# Mutating a nanobody against a DUF1918 domain-containing protein

Target, a DUF1918 domain-containing protein from Holothuria leucospilota: MDDYSSVKPGMLVAVHCEEKEGRPFIGEVVEKNDDGDIKVQWLKGSWKGIWRHWVVKKQKYTSHIPVKSLILWDFSLTSKGKLKAKTIVELKEKYEELDEQAKNC

Starting nanobody, numbered sequentially along the chain: QVQLQESGGGLVQAGGSLRLSCKASGIISSIMVMTWYRQAPGKERELVALILVFGDTKTVDSVKGRFTISRDNVQNTVYLEMNNLKPEDTAVYYCNAQKNDSDADYWGQGTQVTVSS

The predicted pose of the binder on its target:
Amino acid sequence: MDDYSSVKPGMLVAVHCEEKEGRPFIGEVVEKNDDGDIKVQWLKGSWKGIWRHWVVKKQKYTSHIPVKSLILWDFSLTSKGKLKAKTIVELKEKYEELDEQAKNC
Amino acid sequence: QVQLQESGGGLVQAGGSLRLSCKASGIISSIMVMTWYRQAPGKERELVALILVFGDTKTVDSVKGRFTISRDNVQNTVYLEMNNLKPEDTAVYYCNAQKNDSDADYWGQGTQVTVSS
Repeated sequence: MDDYSSVKPGMLVAVHCEEKEGRPFIGEVVEKNDDGDIKVQWLKGSWKGIWRHWVVKKQKYTSHIPVKSLILWDFSLTSKGKLKAKTIVELKEKYEELDEQAKNC
Repeated sequence: QVQLQESGGGLVQAGGSLRLSCKASGIISSIMVMTWYRQAPGKERELVALILVFGDTKTVDSVKGRFTISRDNVQNTVYLEMNNLKPEDTAVYYCNAQKNDSDADYWGQGTQVTVSS
């Protein structure tokens, strides 16, 4: 978990955002820059829903984010495109840890 | 249900500036993308700029360098700062919101921008 060097294009990633609504924030790595940023293409979905790449009229929704904002990577979806139960548990635990750290600031 | 309210439109001379605002209210959880569109009479509605919740933006080439999109997550408001306005920027400007967990788009009623030469 302390080695972001394993983050590679094509991996699914979960991203920390201080916004608590709209979780989880799932993207696919498109580019990895040398300066500690990555470019992700966002997926659209919900905790129990189907996840698909967010594309509207050929417009891909992408962001450049710091690798340190990643809370989980290199996971896969079920064959129906949903988050696996294990992944949901891991993500909720990580978001809860981050929320607790924010209270202690 | 998301309600979007645009403001800041008006009449301005070419070369002038305006700042549009779009305030989101209601059930605004999971809004991922907010977008400004515009529609001139007799033309199709076209995308002008968008901003994602993580701060990334995209602006179409015809307004790049003149228009800047930004947001304030505390106020749930997105801004379109329009500089060096031209008569061809005359249109009704619409705010749009998309959620990451819903297929529904949400639209404001629009605000008129008129640029006189």

All structures and binding effects described here were computed, and none were measured.

## The CDR loops against the target's strands

The first variant combined Phe54Met and Asp101His, and predicted binding stayed about the same. In CDR2, Phe54 had rested on the target's Val15, Cys17 and Trp42; methionine kept Cys17 and Trp42 but traded Val15 for Ser63. In CDR3, His101 retained the aspartate's contact with target Ser46 and added hydrogen bonds to the backbone of Gly22, Arg23 and Gly45. The binder's Lys58 and Asn100 lost hydrogen bonds while Ser30 gained one, so gains and losses may have cancelled. The starting design remained the current lead.

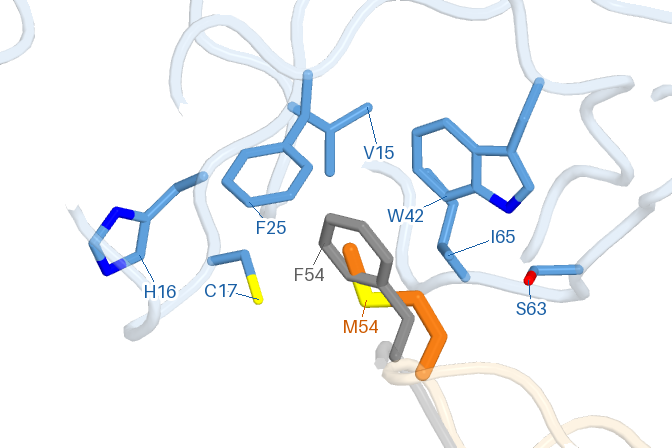
Phe54Met near target Val15, Cys17 and Trp42, with the old side chain gray, the new one orange and target residues blue. Throughout, dashed lines are the polar contacts of just the one model drawn; some don't hold up in repeat predictions, and the text doesn't count them.

Val33Trp was annotated as strongly reducing predicted affinity. The CDR1 valine had sat against the target's Trp54 and Tyr61, and with tryptophan there the complex could not be modelled reliably. A bulky indole probably had no room beside those rings.

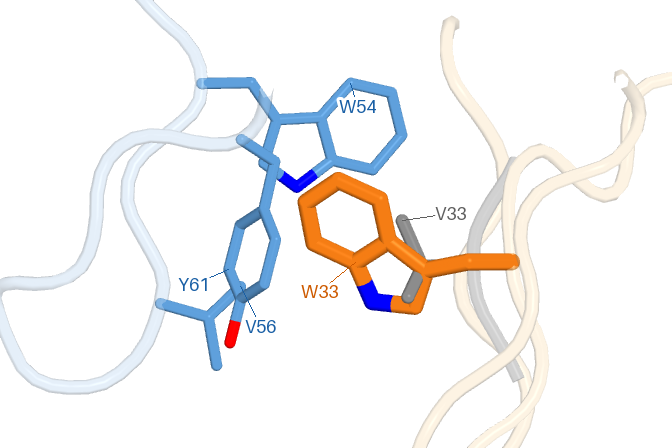
Val33Trp beside target Trp54, Val56 and Tyr61.

According to the structural model, Leu52Thr with Asp101Thr decreased binding. Binder Leu52, in CDR2, had leaned on target Tyr61, and Asp101 on target Ser46. The variant's placement was uncertain. A short, polar threonine may have covered the tyrosine poorly, but the effects of the mutations could not be separated.

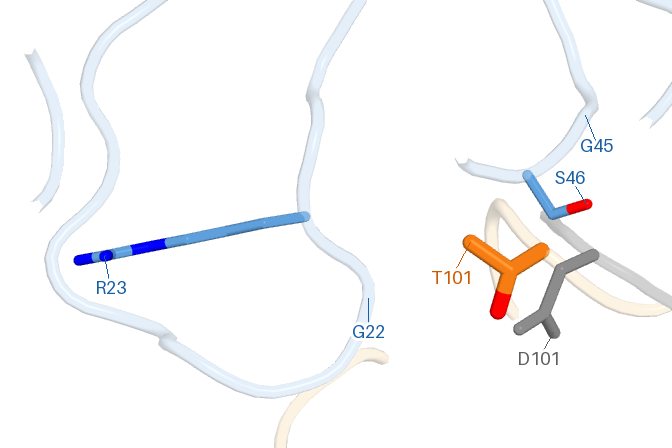
Asp101Thr near target Gly22, Arg23, Gly45 and Ser46.

Carrying Asp56Asn, the modelled complex appeared less stable than the current lead. The CDR2 aspartate had touched target Ser63 and hydrogen-bonded to the side chain and backbone of His64. The asparagine variant yielded no dependable structure. Since asparagine is nearly the same size, the result suggested a need for the carboxylate's charge or its ability to accept hydrogen bonds.

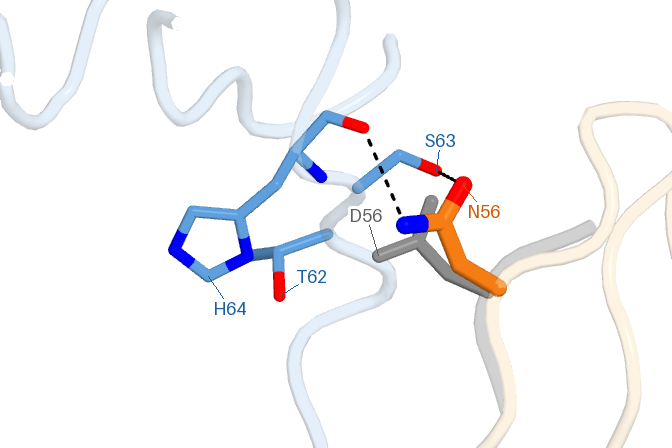
Asp56Asn alongside target Thr62, Ser63 and His64.

Next came Val33Tyr, which was predicted to hurt binding. As with tryptophan, no trustworthy arrangement emerged, again suggesting that the valine's space by target Trp54 and Tyr61 was too tight for an aromatic ring. The starting design was still the current lead.

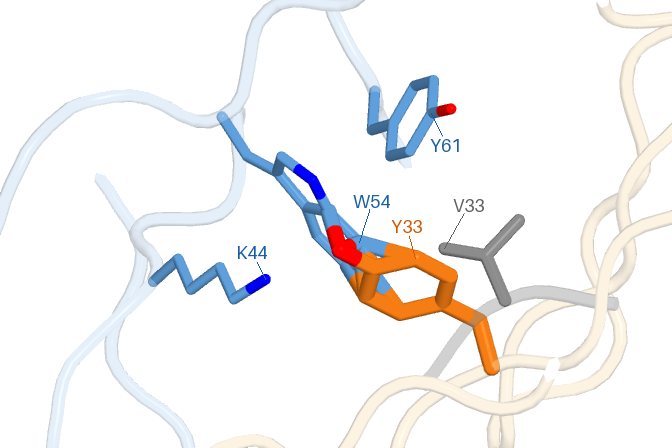
Val33Tyr near target Lys44, Trp54 and Tyr61.

## Around the target's Tyr61 and His64

Leu52Phe with Gln98Lys was annotated as enhancing predicted affinity. Binder Phe52 kept leucine's contact with target Tyr61 and also reached Trp42. In CDR3, Gln98 had lain against target Trp54 and hydrogen-bonded to Tyr61; lysine gave up that bond and lay against both rings, a setting that can suit its long aliphatic stem and positive charge. Binder Ile28 and Val53 also picked up target Lys20, while binder Lys58 left target Gln59. Neither mutation could be credited alone, and both entered the current lead.

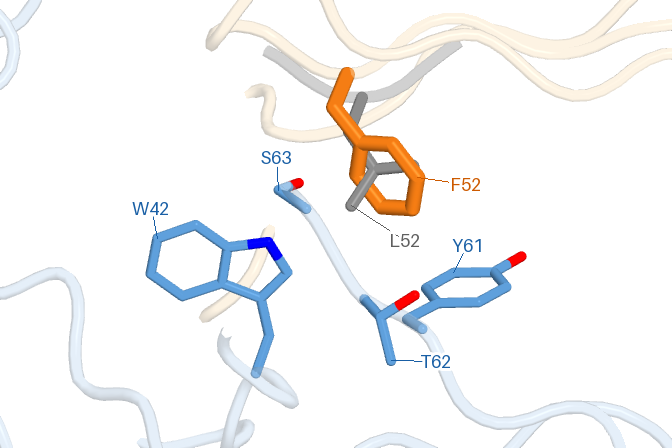
Leu52Phe near target Trp42, Tyr61, Thr62 and Ser63.

In the structural model, Phe52Met increased binding further. Methionine stayed on target Tyr61 but no longer reached Trp42, and binder Leu50 gained a contact with target Gln59. Binder Phe54 slipped off target Phe25, and binder Asn100 lost a hydrogen bond to target Arg23. These contacts did not readily explain the gain, although a flexible hydrophobic chain may have fitted the tyrosine more comfortably. Met52 was carried forward.

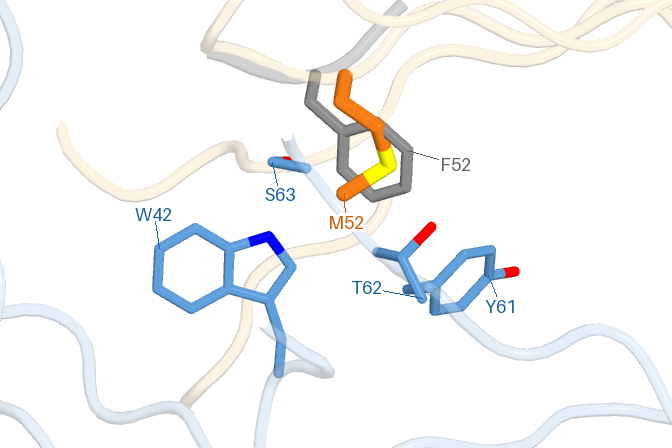
Phe52Met near target Trp42, Tyr61, Thr62 and Ser63.

With Asp56Gly, the modelled complex looked far less stable than the current lead. Glycine removed the side chain that had bonded to target His64, and the binder could not be placed with any certainty. Losing that polar anchor was the likely cause, perhaps compounded by a looser CDR2 loop.

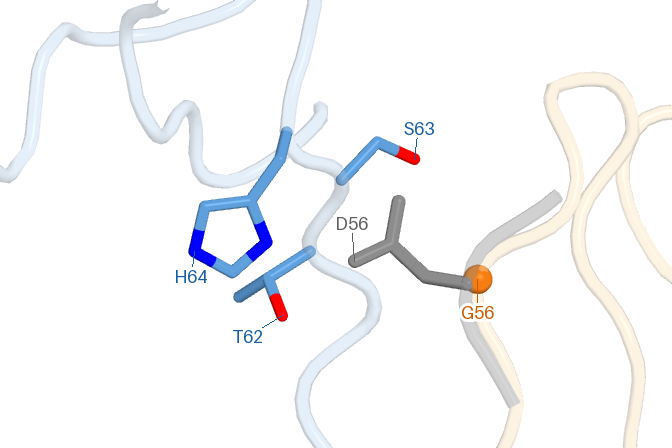
Asp56Gly, laid onto the earlier design's pose, by target Thr62, Ser63 and His64.

Then came Leu50Val, which was predicted to hurt binding badly. The CDR2 leucine had reached target Gln59, whereas the shorter valine only grazed Tyr61. Binder Val53 also lost target Lys20, and binder Asp103 lost its salt bridge to target Arg52; new contacts with the target's Glu21 and Gly22 apparently did not compensate. Leucine's reach may have helped seat the whole binder, and it was retained.

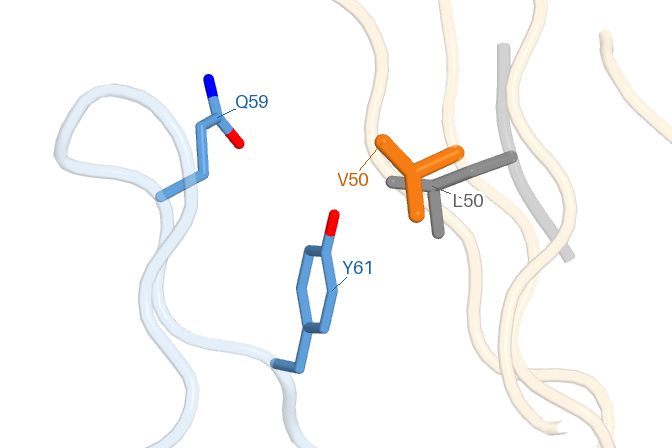
Leu50Val near target Gln59 and Tyr61.

## The target's Phe25 region and neighboring strands

Asn100Gln was annotated as enhancing predicted affinity. The CDR3 asparagine had touched the target's Phe25 and Trp54, with a main-chain hydrogen bond to Gly45. Glutamine preserved these contacts, extended to Leu43 and Trp51, and hydrogen-bonded to Arg23 and the backbone of Ile26 and Leu43. Its extra methylene probably carried the amide to polar partners deeper in this aromatic site. Binder Phe54 regained target Phe25, although the salt bridge from binder Asp103 to target Arg52 disappeared. This variant became the current lead.

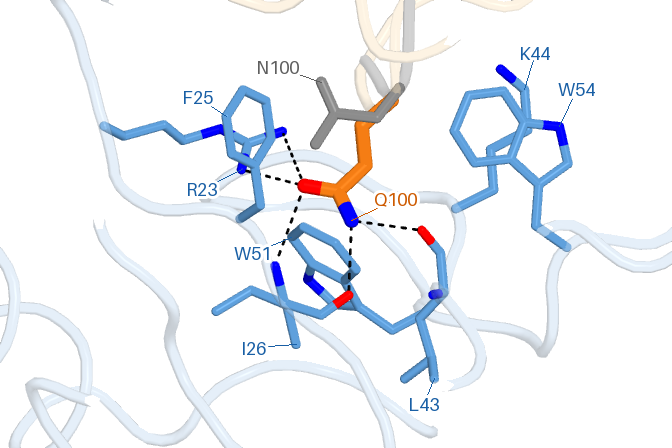
Asn100Gln among target Arg23, Phe25, Ile26, Leu43, Trp51 and Trp54.

According to the model, Asp56Thr with Lys98Val sharply decreased binding. Binder Thr56 bonded to the backbone of target Thr62 in place of the aspartate's contacts with Ser63 and His64. Binder Val98 kept target Trp54 but lost Tyr61, and binder Gln100 lost its bond to target Arg23. Either shortened side chain could have been responsible, though the result matched the earlier replacements of Asp56.

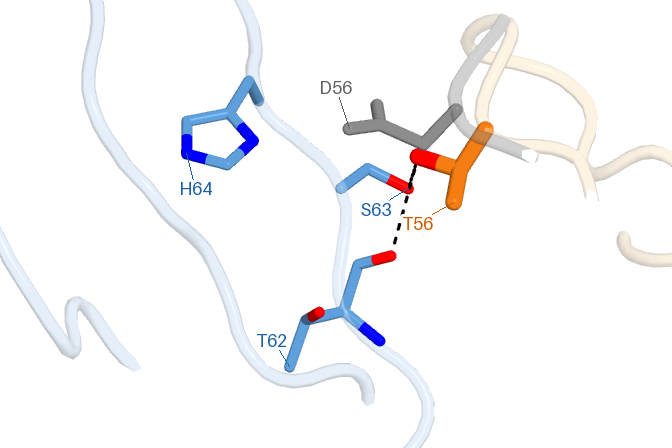
Asp56Thr beside target Thr62, Ser63 and His64.

Carrying Ser30Asn, the modelled complex appeared about as stable as the current lead. Serine and asparagine alike only brushed target Phe25, so this CDR1 position seemed peripheral. New contacts from binder Leu50 to target Tyr61 and from binder Gln100 to target Lys44 brought no clear advantage, and Ser30 stayed.

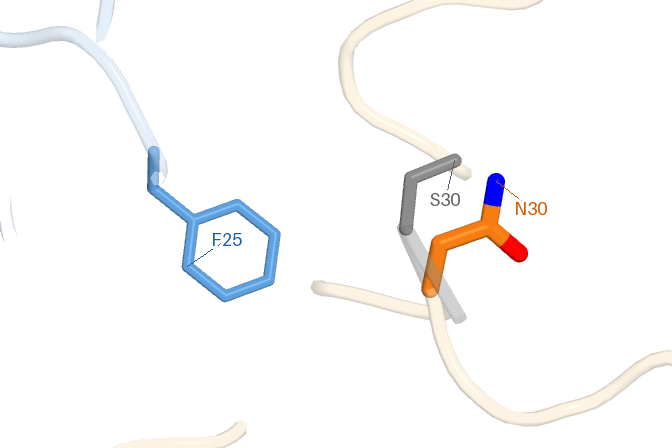
Ser30Asn next to target Phe25.

The next variant paired Phe54Ala with Asp56Tyr and was predicted to bind far more weakly. In the current lead, binder Phe54 nestled among the target's Val15, Cys17, Phe25, Trp42, Ser63 and Ile65, while Asp56 held His64. No credible complex was obtained. Alanine would be expected to leave the largely hydrophobic pocket empty, and tyrosine lacks the carboxylate, so either could have contributed.

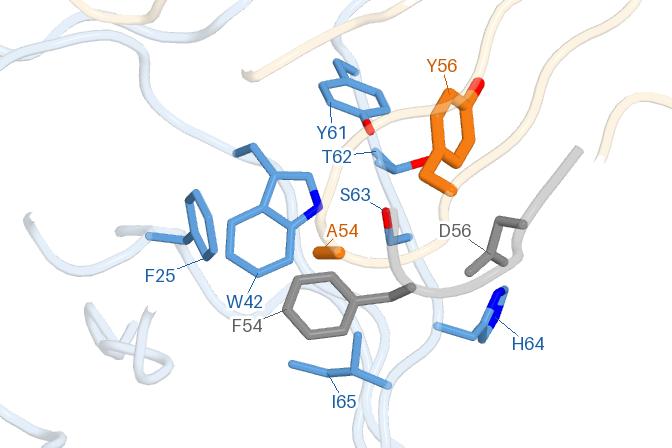
Phe54Ala and Asp56Tyr near target Phe25, Trp42, Ser63, His64 and Ile65.

Val33Ala with Gln100Phe was annotated as strongly reducing predicted affinity. Binder Ala33 kept target Tyr61 but lost Trp54. Binder Phe100 lay against the target's Arg23, Phe25, Trp51 and Trp54 and kept the main-chain bond to Gly45, but could not make glutamine's hydrogen bonds to Arg23, Ile26 and Leu43. The binder also lost contacts with target Glu19 and Lys20. Poorer filling at position 33 and missing polar bonds at position 100 were both plausible causes.

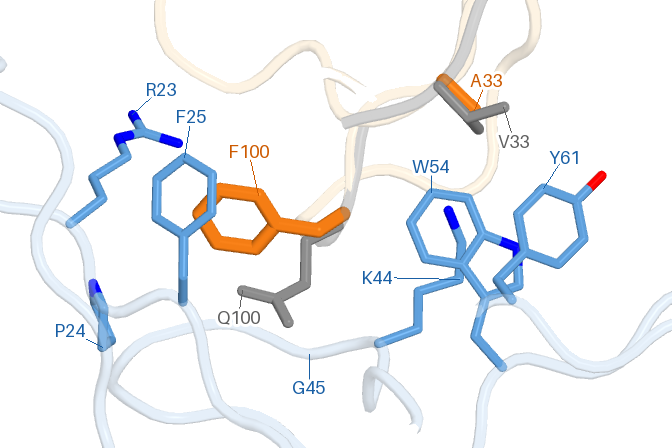
Gln100Phe and Val33Ala near target Arg23, Phe25, Gly45, Trp54 and Tyr61.

In the structural model, Phe54Ile with Gln100Asp greatly decreased binding. The binder's position was too uncertain to assign contacts. Branched isoleucine may have fitted poorly where phenylalanine had met target Phe25 and Trp42. Aspartate, shorter than glutamine and unable to donate side-chain hydrogen bonds, would also bring a charge into an aromatic site. The pairing left their shares unresolved.

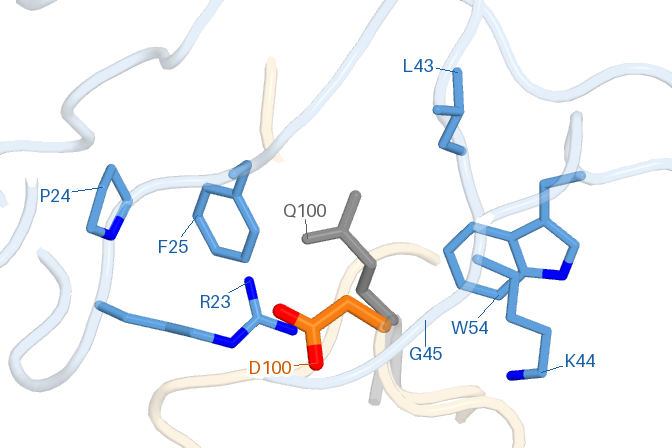
Gln100Asp, laid onto the earlier design's pose, near target Arg23, Phe25, Leu43 and Trp54.

With Asp56Ser, the modelled complex looked far less stable than the current lead. Serine touched and hydrogen-bonded to target Ser63 but lost His64 entirely. Binder Leu50 also left target Gln59, and binder Gln100 left target Leu43. A hydrogen bond to a neighboring residue apparently could not replace the aspartate's hold on the histidine.

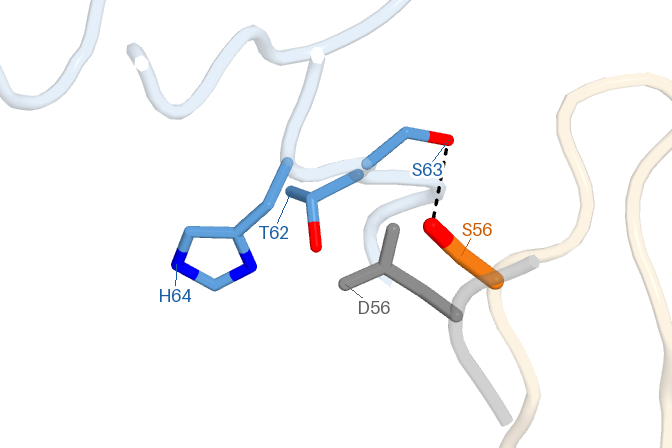
Asp56Ser beside target Thr62, Ser63 and His64.

## The interface as a whole

The best design was the Asn100Gln variant, which differed from the start by Leu52Met, Gln98Lys and Asn100Gln. Its predicted binding was far better than that of the starting nanobody, though the modelled interface was only moderately certain.

Final sequence: QVQLQESGGGLVQAGGSLRLSCKASGIISSIMVMTWYRQAPGKERELVALIMVFGDTKTVDSVKGRFTISRDNVQNTVYLEMNNLKPEDTAVYYCNAKKQDSDADYWGQGTQVTVSS

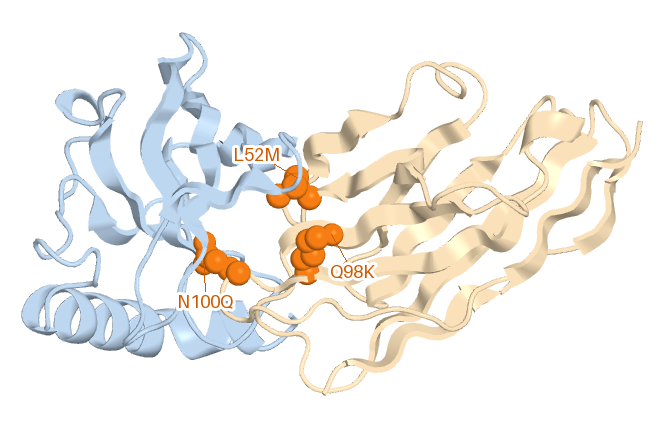
The whole final complex, with the target pale blue, the binder pale orange and side chains that differ from the start as orange spheres.

The predictions favored a binder that covered the target's aromatic surface with well-sized side chains and anchored itself through specific hydrogen bonds. The clearest polar preferences were binder Asp56, holding target His64, and binder Gln100, long enough to reach the backbone of target Ile26 and Leu43 among the surrounding rings. The CDR3 main chain added bonds to target Lys44 and Gly45.

Around the target's Trp54 and Tyr61, the models favored compact valine at binder position 33, methionine over phenylalanine at 52, and lysine at 98, although lysine was never introduced alone. Binder position 50 favored leucine's reach toward target Gln59. The pocket by target Phe25 and Trp42 appeared to suit a large hydrophobic residue at binder position 54: phenylalanine, or possibly methionine. Position 30 accepted either small polar residue tried.

The predictions argued against aromatic bulk at binder position 33, shortening Leu50, and any of the tested replacements for Asp56. More tentatively, since these came only in pairs, they disfavored alanine at 33, threonine at 52 or 101, alanine or isoleucine at 54, valine at 98, and phenylalanine or aspartate at 100.